A minibinder against the NADH dehydrogenase (ubiquinone) 24 kDa subunit

Target sequence, from Desulfurobacteriaceae, possibly a single domain of the subunit: MTYEEFREAVKELVSSGRYPSKKSCTLPALWIAEKNFPRIDHEIMRIIASELEIPLVEVEEAAEFYAMFHTKPKGKYVIRVCTNLSCMLNGAEEIVEELSRLLGISPGETTPDGLFTLEEYECMGLCDGAPALTVNEERFLNVTKEQLPAILEKFGWKGK

Starting minibinder, 64 residues: SMYRKRLDEFERVLNKFGEGVKPEFQFIYDISRRLLKYLKKVEDYRLMKHMDMLYEIMKYIINN

A model of the two together, with the target as the first chain:
């Protein structure tokens, strides 16, 4: 969805009569953005503020208050470690801990250079290859701590 | 107290709203339930305006 398509969607939301006022469309508009964009950036928030005729700070407050709205950028590469029960029994916790140490971040965080986001994820299709992780869509099976630097370097990690 | 009475009324409407909420409004229910849980634990008068807006939305949808 483009920003102009989003603007038209917000106009249609307002004119639909499903909500009692323009101001009451703030959360529905943020929800449309959540479903259609990788994140709710400031251009999206400005469009909402403009179309609803409310201060930008009110849109920002709403977007930041509710955890369901994703306003922070993810890294270029999203590392997902499978942490279901089977994966944990095969050492997935140790893999998460080592990645946190190497990248200097906790699960859910993004490295300061914007390169990596670390996530824990219950992944049903990879348990036969535990410990398993993905980097975006690339799969890594039977991962050891010793392999992690090489995996990270494949995606541009510099070792600091 | 007046704070507790407002929470009780919000909860009453939230429960009625949840009785067959359409999929397109499910996120209103989810947000409202989370806000109520927070406000039961922490008195935060800044968030009462958010509760009042959600209350108005839910009553509007119930009646239409």
């Amino acid at each position: 969805m483009t920003y102009e398509e989003f603007r038209e969607a917000v106009k249609e939301l307002v004119s639909s009569g499903r909500y009692p006022s323009k101001k009451s469309c703030t959360l529905p508009a943020l929800w449309i953005a959540e479903k259609n964009f990788p994140r709710i950036d400031h251009e999206i928030m400005r469009i909402i503020a403009s179309e609803l005729e409310i201060p930008l700070v009110e849109v920002e407050e709403a977007a930041e208050f509710y955890a369901m709205f994703h306003t922070k950028p993810k890294g270029k590469y999203v590392i997902r470690v499978c942490t279901n029960l089977s994966c944990m029994l095969n050492g997935a916790e140790e893999i998460v801990e080592e990645l946190s140490r190497l990248l200097g971040i906790s699960p859910g965080e993004t490295t300061p250079d914007g390169l990596f986001t670390l996530e824990e994820y219950e992944c049903m299709g990879l348990c036969d290859g535990a410990p398993a992780l993905t980097v975006n869509e690339e799969r890594f099976l039977n991962v050891t701590k010793e392999q992690l630097p090489a995996i990270l370097e494949k995606f541009g990690w510099k070792g600091k | 107290s007046m704070y507790r009475k407002r929470l009780d009324e919000f909860e009453r409407v939230l429960n009625k709203f949840g009785e067959g909420v359409k999929p397109e409004f499910q996120f209103i229910y989810d947000i409202s339930r989370r806000l109520l849980k927070y406000l039961k634990k922490v008195e935060d008068y800044r968030l009462m305006k958010h509760m009042d807006m959600l209350y108005e939305i839910m009553k509007y949808i119930i009646n239409n």

The site on the target comprised a loop running from G17 to P20, a helical stretch bearing K23, S24, L27, P28 and W31, and a region where the acidic E61 and E64 lay beside F65, Y66 and M68. The binder faced it with its second and third helices. All structures and outcomes below were computed, and statements about binding reflect the predicted quality of the interface, untested by experiment. Each design was made from the best one so far, called the template.

1. The change M53->E replaced a methionine in the binder's third helix that had rested against target S24. Predicted affinity turned out higher, and the design became the template. The glutamate only grazed target K23. Elsewhere, binder H50 gained a hydrogen bond to target E61 and contact with target F65, while binder K49 lost its salt bridge to that glutamate and binder I31 left target L27. The gain may have come from this rearrangement, or from placing a negative charge near a lysine.

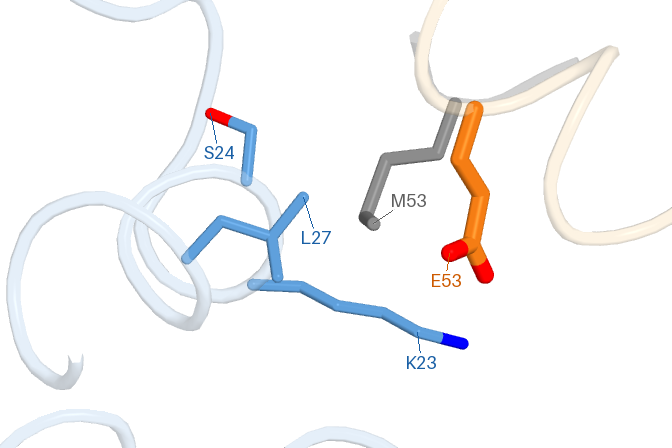
M53->E beside target K23, S24 and L27, with the old side chain in gray, the new one in orange and target residues in blue. In every panel, a dashed line is a polar contact in that particular model; the text counts only contacts that most of the models share.

2. In E24->F/H50->A, the binder exchanged a second-helix glutamate paired with target R18 and the third-helix histidine that met target E61 and F65. The changes yielded a far looser binder in the prediction, and the template stood. No reliable bound arrangement emerged, so new contacts could not be assigned. Removing polar interactions from both ends of the site was a plausible cause, although the cost could not be divided between the changes.

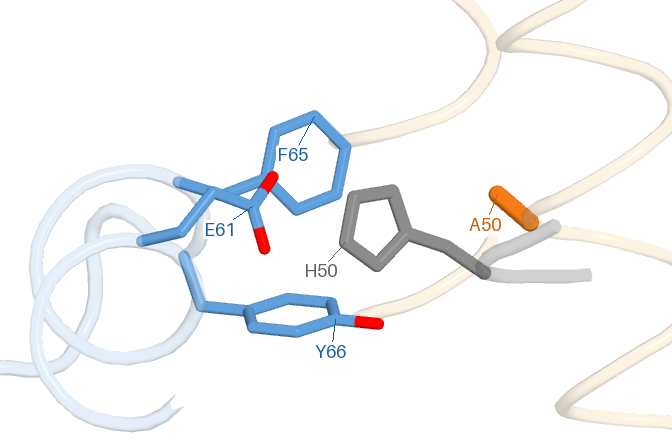
H50->A, with the variant laid onto the earlier design's pose near target E61, F65 and Y66.

3. E53->D shortened the binder glutamate that lay at the edge of target K23. Modelled binding worsened, and the glutamate was retained. The aspartate made no lasting contact with the target. Since the charge was the same, reach probably mattered: one methylene fewer may have left the carboxylate too far from the lysine.

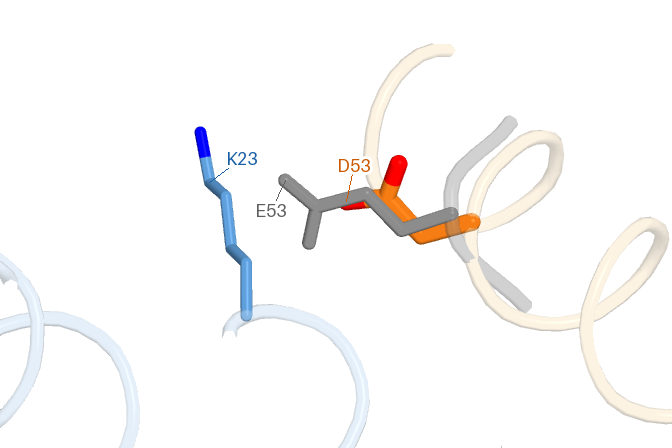
E53->D and target K23.

4. F25->M/I61->V altered a second-helix phenylalanine that lay against target R18 and Y19, and a third-helix isoleucine that brushed the same pair. Computed affinity came out lower, and neither change was kept. The methionine packed only against target Y19, and the valine skimmed target R18. Binder K49 regained its salt bridge to target E61 and binder L54 met target L27, without making up the difference. A flat ring may have suited the arginine better than a flexible chain, though the smaller valine could also have contributed.

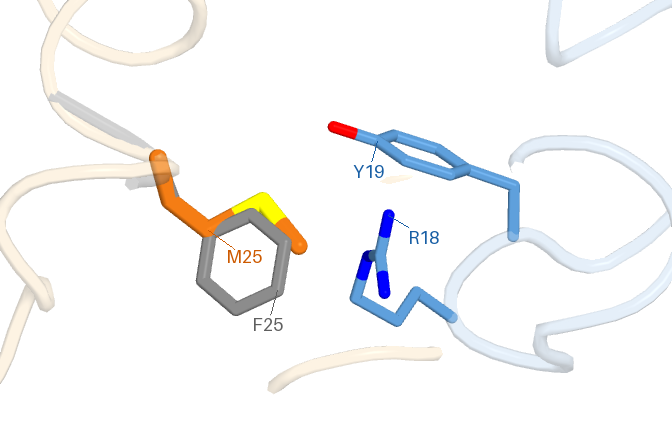
F25->M near target R18 and Y19, with the old binder laid onto the new pose.

5. H50->V replaced only the binder histidine, which had hydrogen-bonded to target E61 and leaned on target F65. The result was a much looser predicted binder, and it was set aside. The complex could not be modelled with confidence. Valine has neither a ring nor a hydrogen-bonding side chain, and its branching is poorly suited to a helix; any of these could have mattered. A change at this position alone was thus enough for a large loss.

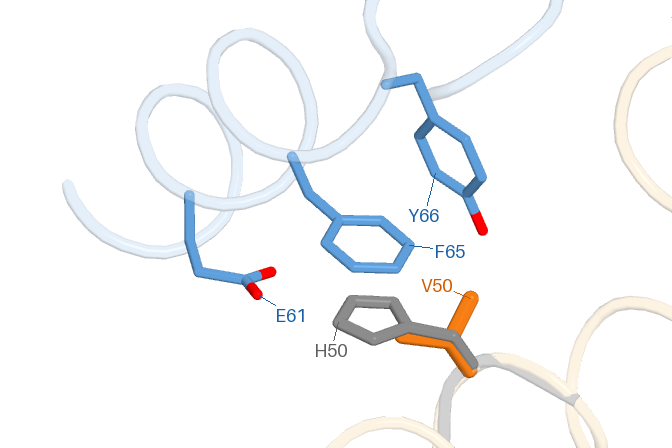
H50->V, with the variant placed on the earlier design's pose beside target E61, F65 and Y66.

6. F25->Y/E53->M added a hydroxyl to the binder ring that met target R18 and Y19, and restored methionine in place of the glutamate near target K23. Predicted binding worsened, leaving the template as it was. The tyrosine kept only target Y19, and the methionine lay against target K23. Binder H50 turned its hydrogen bond from target E61 to target Y66, against which it also packed, and binder K49 again paired with target E61. Reversing the earlier gain at position 53 might have explained the decline, so the tyrosine could not be judged separately.

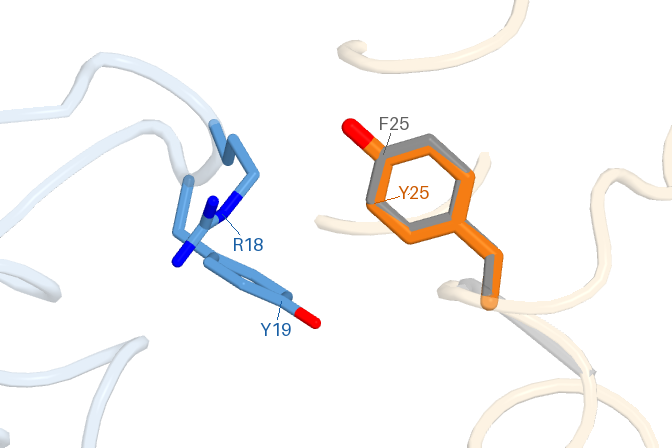
F25->Y with target R18 and Y19, the old binder superposed on the new pose.

7. I57->L/Y60->L changed two residues of the binder's third helix. The isoleucine had touched target Y19, P20 and S24, while the tyrosine had covered target R18, Y19 and P20 and hydrogen-bonded to the backbone of target G17. Expected affinity turned out far lower, and the design was dropped. No dependable pose was found. Leucine could supply neither the tyrosine's hydroxyl nor its broad face, which was a likely cause, but the altered branching at position 57 may also have spoiled the fit.

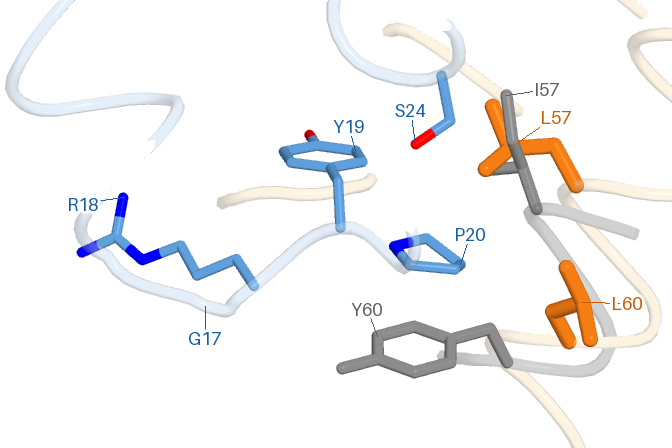
I57->L/Y60->L with target G17, R18, Y19, P20 and S24.

8. K22->E/Y38->R replaced a loop lysine and a second-helix tyrosine of the binder, neither in regular contact with the target. The pair yielded a tighter binder in the model and was carried forward. Binder E22 formed a salt bridge with target R18, already the partner of binder E24. The new arginine lightly touched target F65, and binder L54 settled against target Y66. Reversing a positive charge near target R18 offered the simplest explanation, although neither change was tested alone.

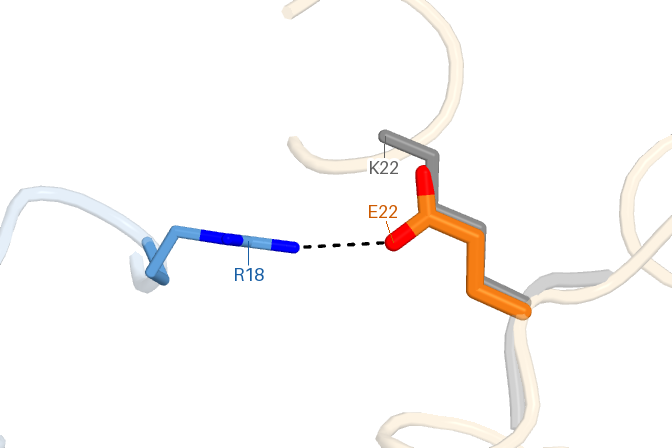
K22->E and target R18.

9. L47->H placed histidine at a third-helix position where the binder's leucine had met target F65. Predicted binding held about level, and the template kept its leucine. The histidine lay against the same ring, suggesting that either an aliphatic or a polar aromatic side chain could provide this contact.

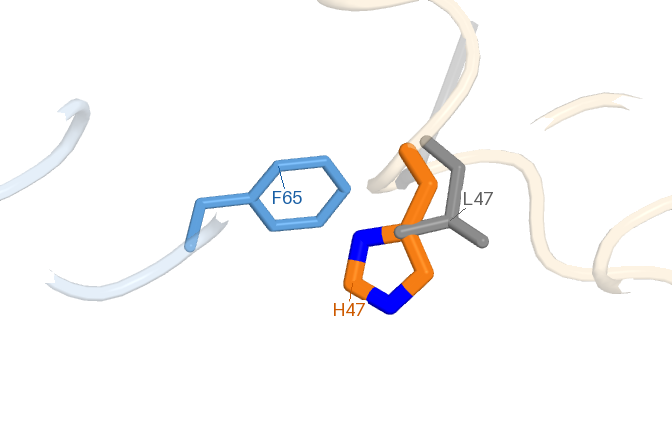
L47->H beside target F65.

10. L54->V shortened a leucine of the binder's third helix that rested on target Y66. Computed affinity was essentially unchanged, and the change was not adopted. Valine made only glancing contact with target L27 and Y66, while binder H50 gained packing and a hydrogen bond with that tyrosine. The histidine may have compensated for what the smaller side chain gave up.

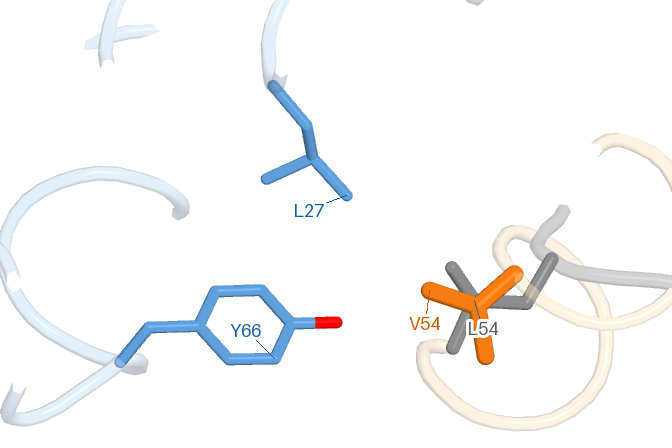
L54->V with target L27 and Y66.

11. I31->A/R38->I changed two residues of the binder's second helix: an isoleucine against target Y66 and M68, and the arginine that grazed target F65. The resulting binder was predicted to be about equivalent to the template, which remained in place. Alanine still reached both of its predecessor's partners, whereas the new isoleucine had no persistent contact. Position 31 apparently sat close enough to the target for a methyl group to serve, unless the two changes had offsetting effects.

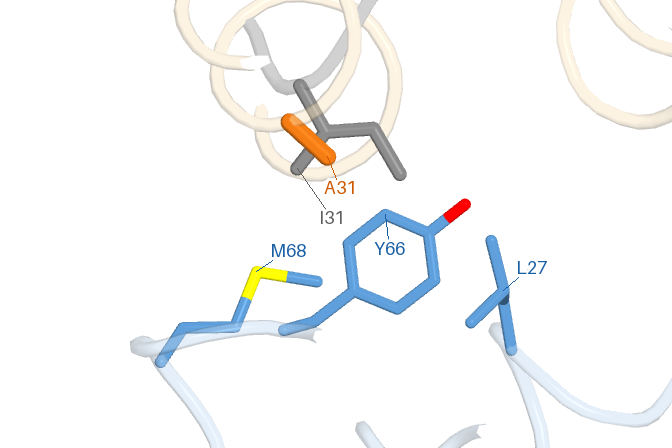
I31->A with target L27, Y66 and M68.

12. D44->S removed a negative charge from a binder loop, at a position with no sustained target contact. Modelled binding improved, and this design became the template. Serine also stayed clear of the target, but nearby binder R46 gained a salt bridge to target E61, and both binder R46 and R38 packed against target F65. The effect therefore seemed indirect. Losing the aspartate may have freed the arginines or eased repulsion from the target's acidic patch.

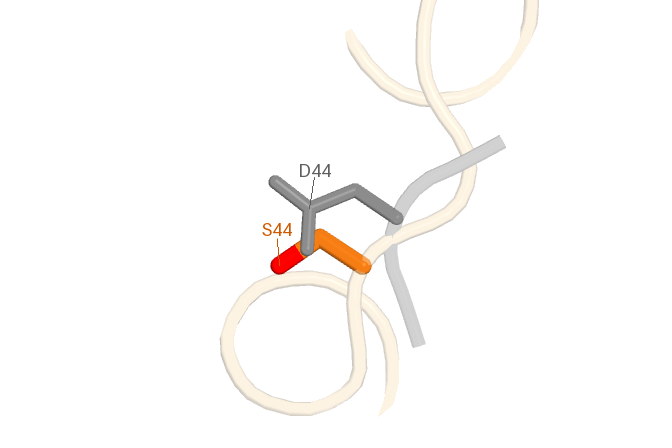
D44->S, with the old binder laid onto the new pose and no target residue close enough to be drawn.

13. H50->F replaced the binder histidine, which by then hydrogen-bonded to target E61 and Y66 and lay against target F65 and Y66. Predicted affinity turned out lower, and histidine stayed. The phenylalanine touched all three residues but could form neither hydrogen bond. Binder R38 and R46 lost their packing on target F65, although binder I28, I31 and K49 gained contacts with target Y19, L27 and E61, respectively. The loss was milder than with valine on an earlier template, suggesting that a ring supplied part of the histidine's value and its polar nitrogens the rest.

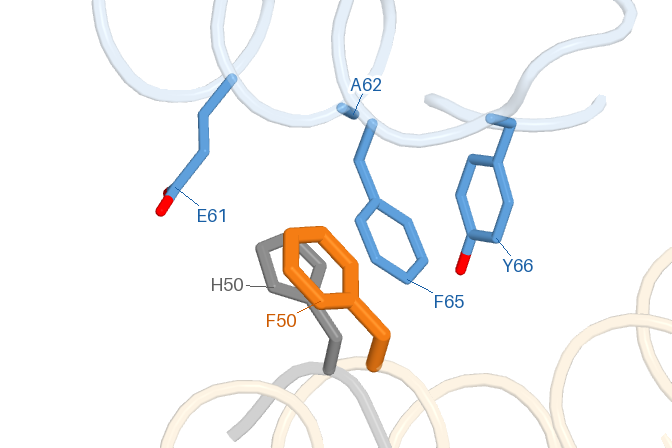
H50->F with target E61, A62, F65 and Y66.

14. E24->Q/R38->E neutralized a binder glutamate paired with target R18 and reversed the charge of the binder arginine on target F65. Together the changes yielded a far looser binder in the computation, and both were discarded. The glutamine merely brushed target R18 and Y19, and the new glutamate found no regular partner. The lost salt bridge, the lost packing and possible repulsion from target E61 and E64 could each have contributed.

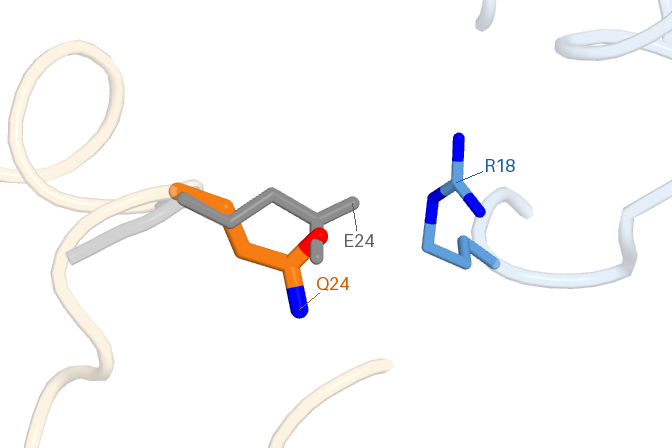
E24->Q and target R18.

15. F27->D/E56->N replaced a second-helix phenylalanine of the binder, seated among target L27, P28, W31 and M68, and a third-helix glutamate that skirted target P20. Expected binding worsened sharply, and the template was retained. The aspartate touched and hydrogen-bonded to target W31 and formed a salt bridge with target K35, while the asparagine made no lasting contact. Binder R38 and L54 also lost their packing on target F65 and Y66, respectively. The new polar interactions probably could not repay the loss of a ring from a hydrophobic patch, though the second change may have shared the cost.

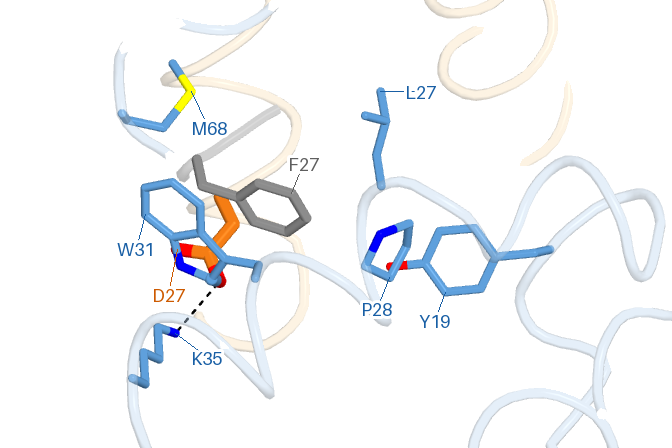
F27->D with target Y19, L27, P28, W31, K35 and M68.

16. F25->N put a small amide in place of the binder ring that lay on target R18 and Y19. Modelled affinity came out lower, and phenylalanine was kept. The asparagine hydrogen-bonded to target Y19, which binder I61 now also packed against. However, binder E22 lost its salt bridge to target R18, and binder R38 and R46 no longer rested on target F65. Like methionine and tyrosine before it, asparagine failed to preserve packing on target R18, which suggested that this contact was part of the phenylalanine's advantage.

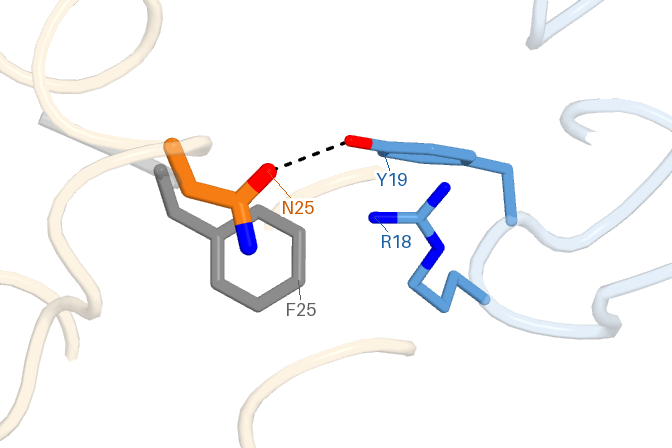
F25->N beside target R18 and Y19.

The best design overall was design 12, which carried K22->E/Y38->R/D44->S/M53->E. It was predicted to bind far better than the starting minibinder, and its interface was modelled with confidence.

Final sequence: SMYRKRLDEFERVLNKFGEGVEPEFQFIYDISRRLLKRLKKVESYRLMKHMDELYEIMKYIINN

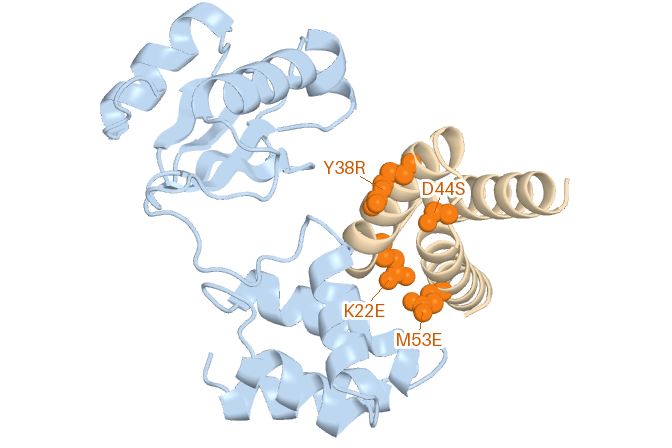
The whole final complex, with the target in pale blue, the binder in pale orange and the side chains that differ from the start as orange spheres.

The predictions favored a binder with a hydrophobic center and complementary charges at either end. At the target's G17 to P20 loop, they favored phenylalanine at binder position 25 and the pairing of binder I57 and Y60, with glutamates at positions 22 and 24 facing target R18. Binder F27 covered the nonpolar patch around target W31. At the other end, binder H50 combined ring packing with hydrogen bonds to target E61 and Y66, binder R38 and R46 lay on target F65, and the latter arginine paired with target E61 and E64. Glutamate was preferred at binder position 53, and serine over aspartate at 44. The evidence was most direct for positions 25, 44, 50 and 53, where single changes altered the outcome.

Binder positions 31, 47 and 54 appeared to tolerate the substitutions tried. The predictions disfavored replacing binder H50 with a nonpolar residue or shortening binder E53. They also disfavored designs that removed the binder's rings at 25, 27 or 60 or its acid at 24, and new polar contacts did not make up for lost aromatic packing.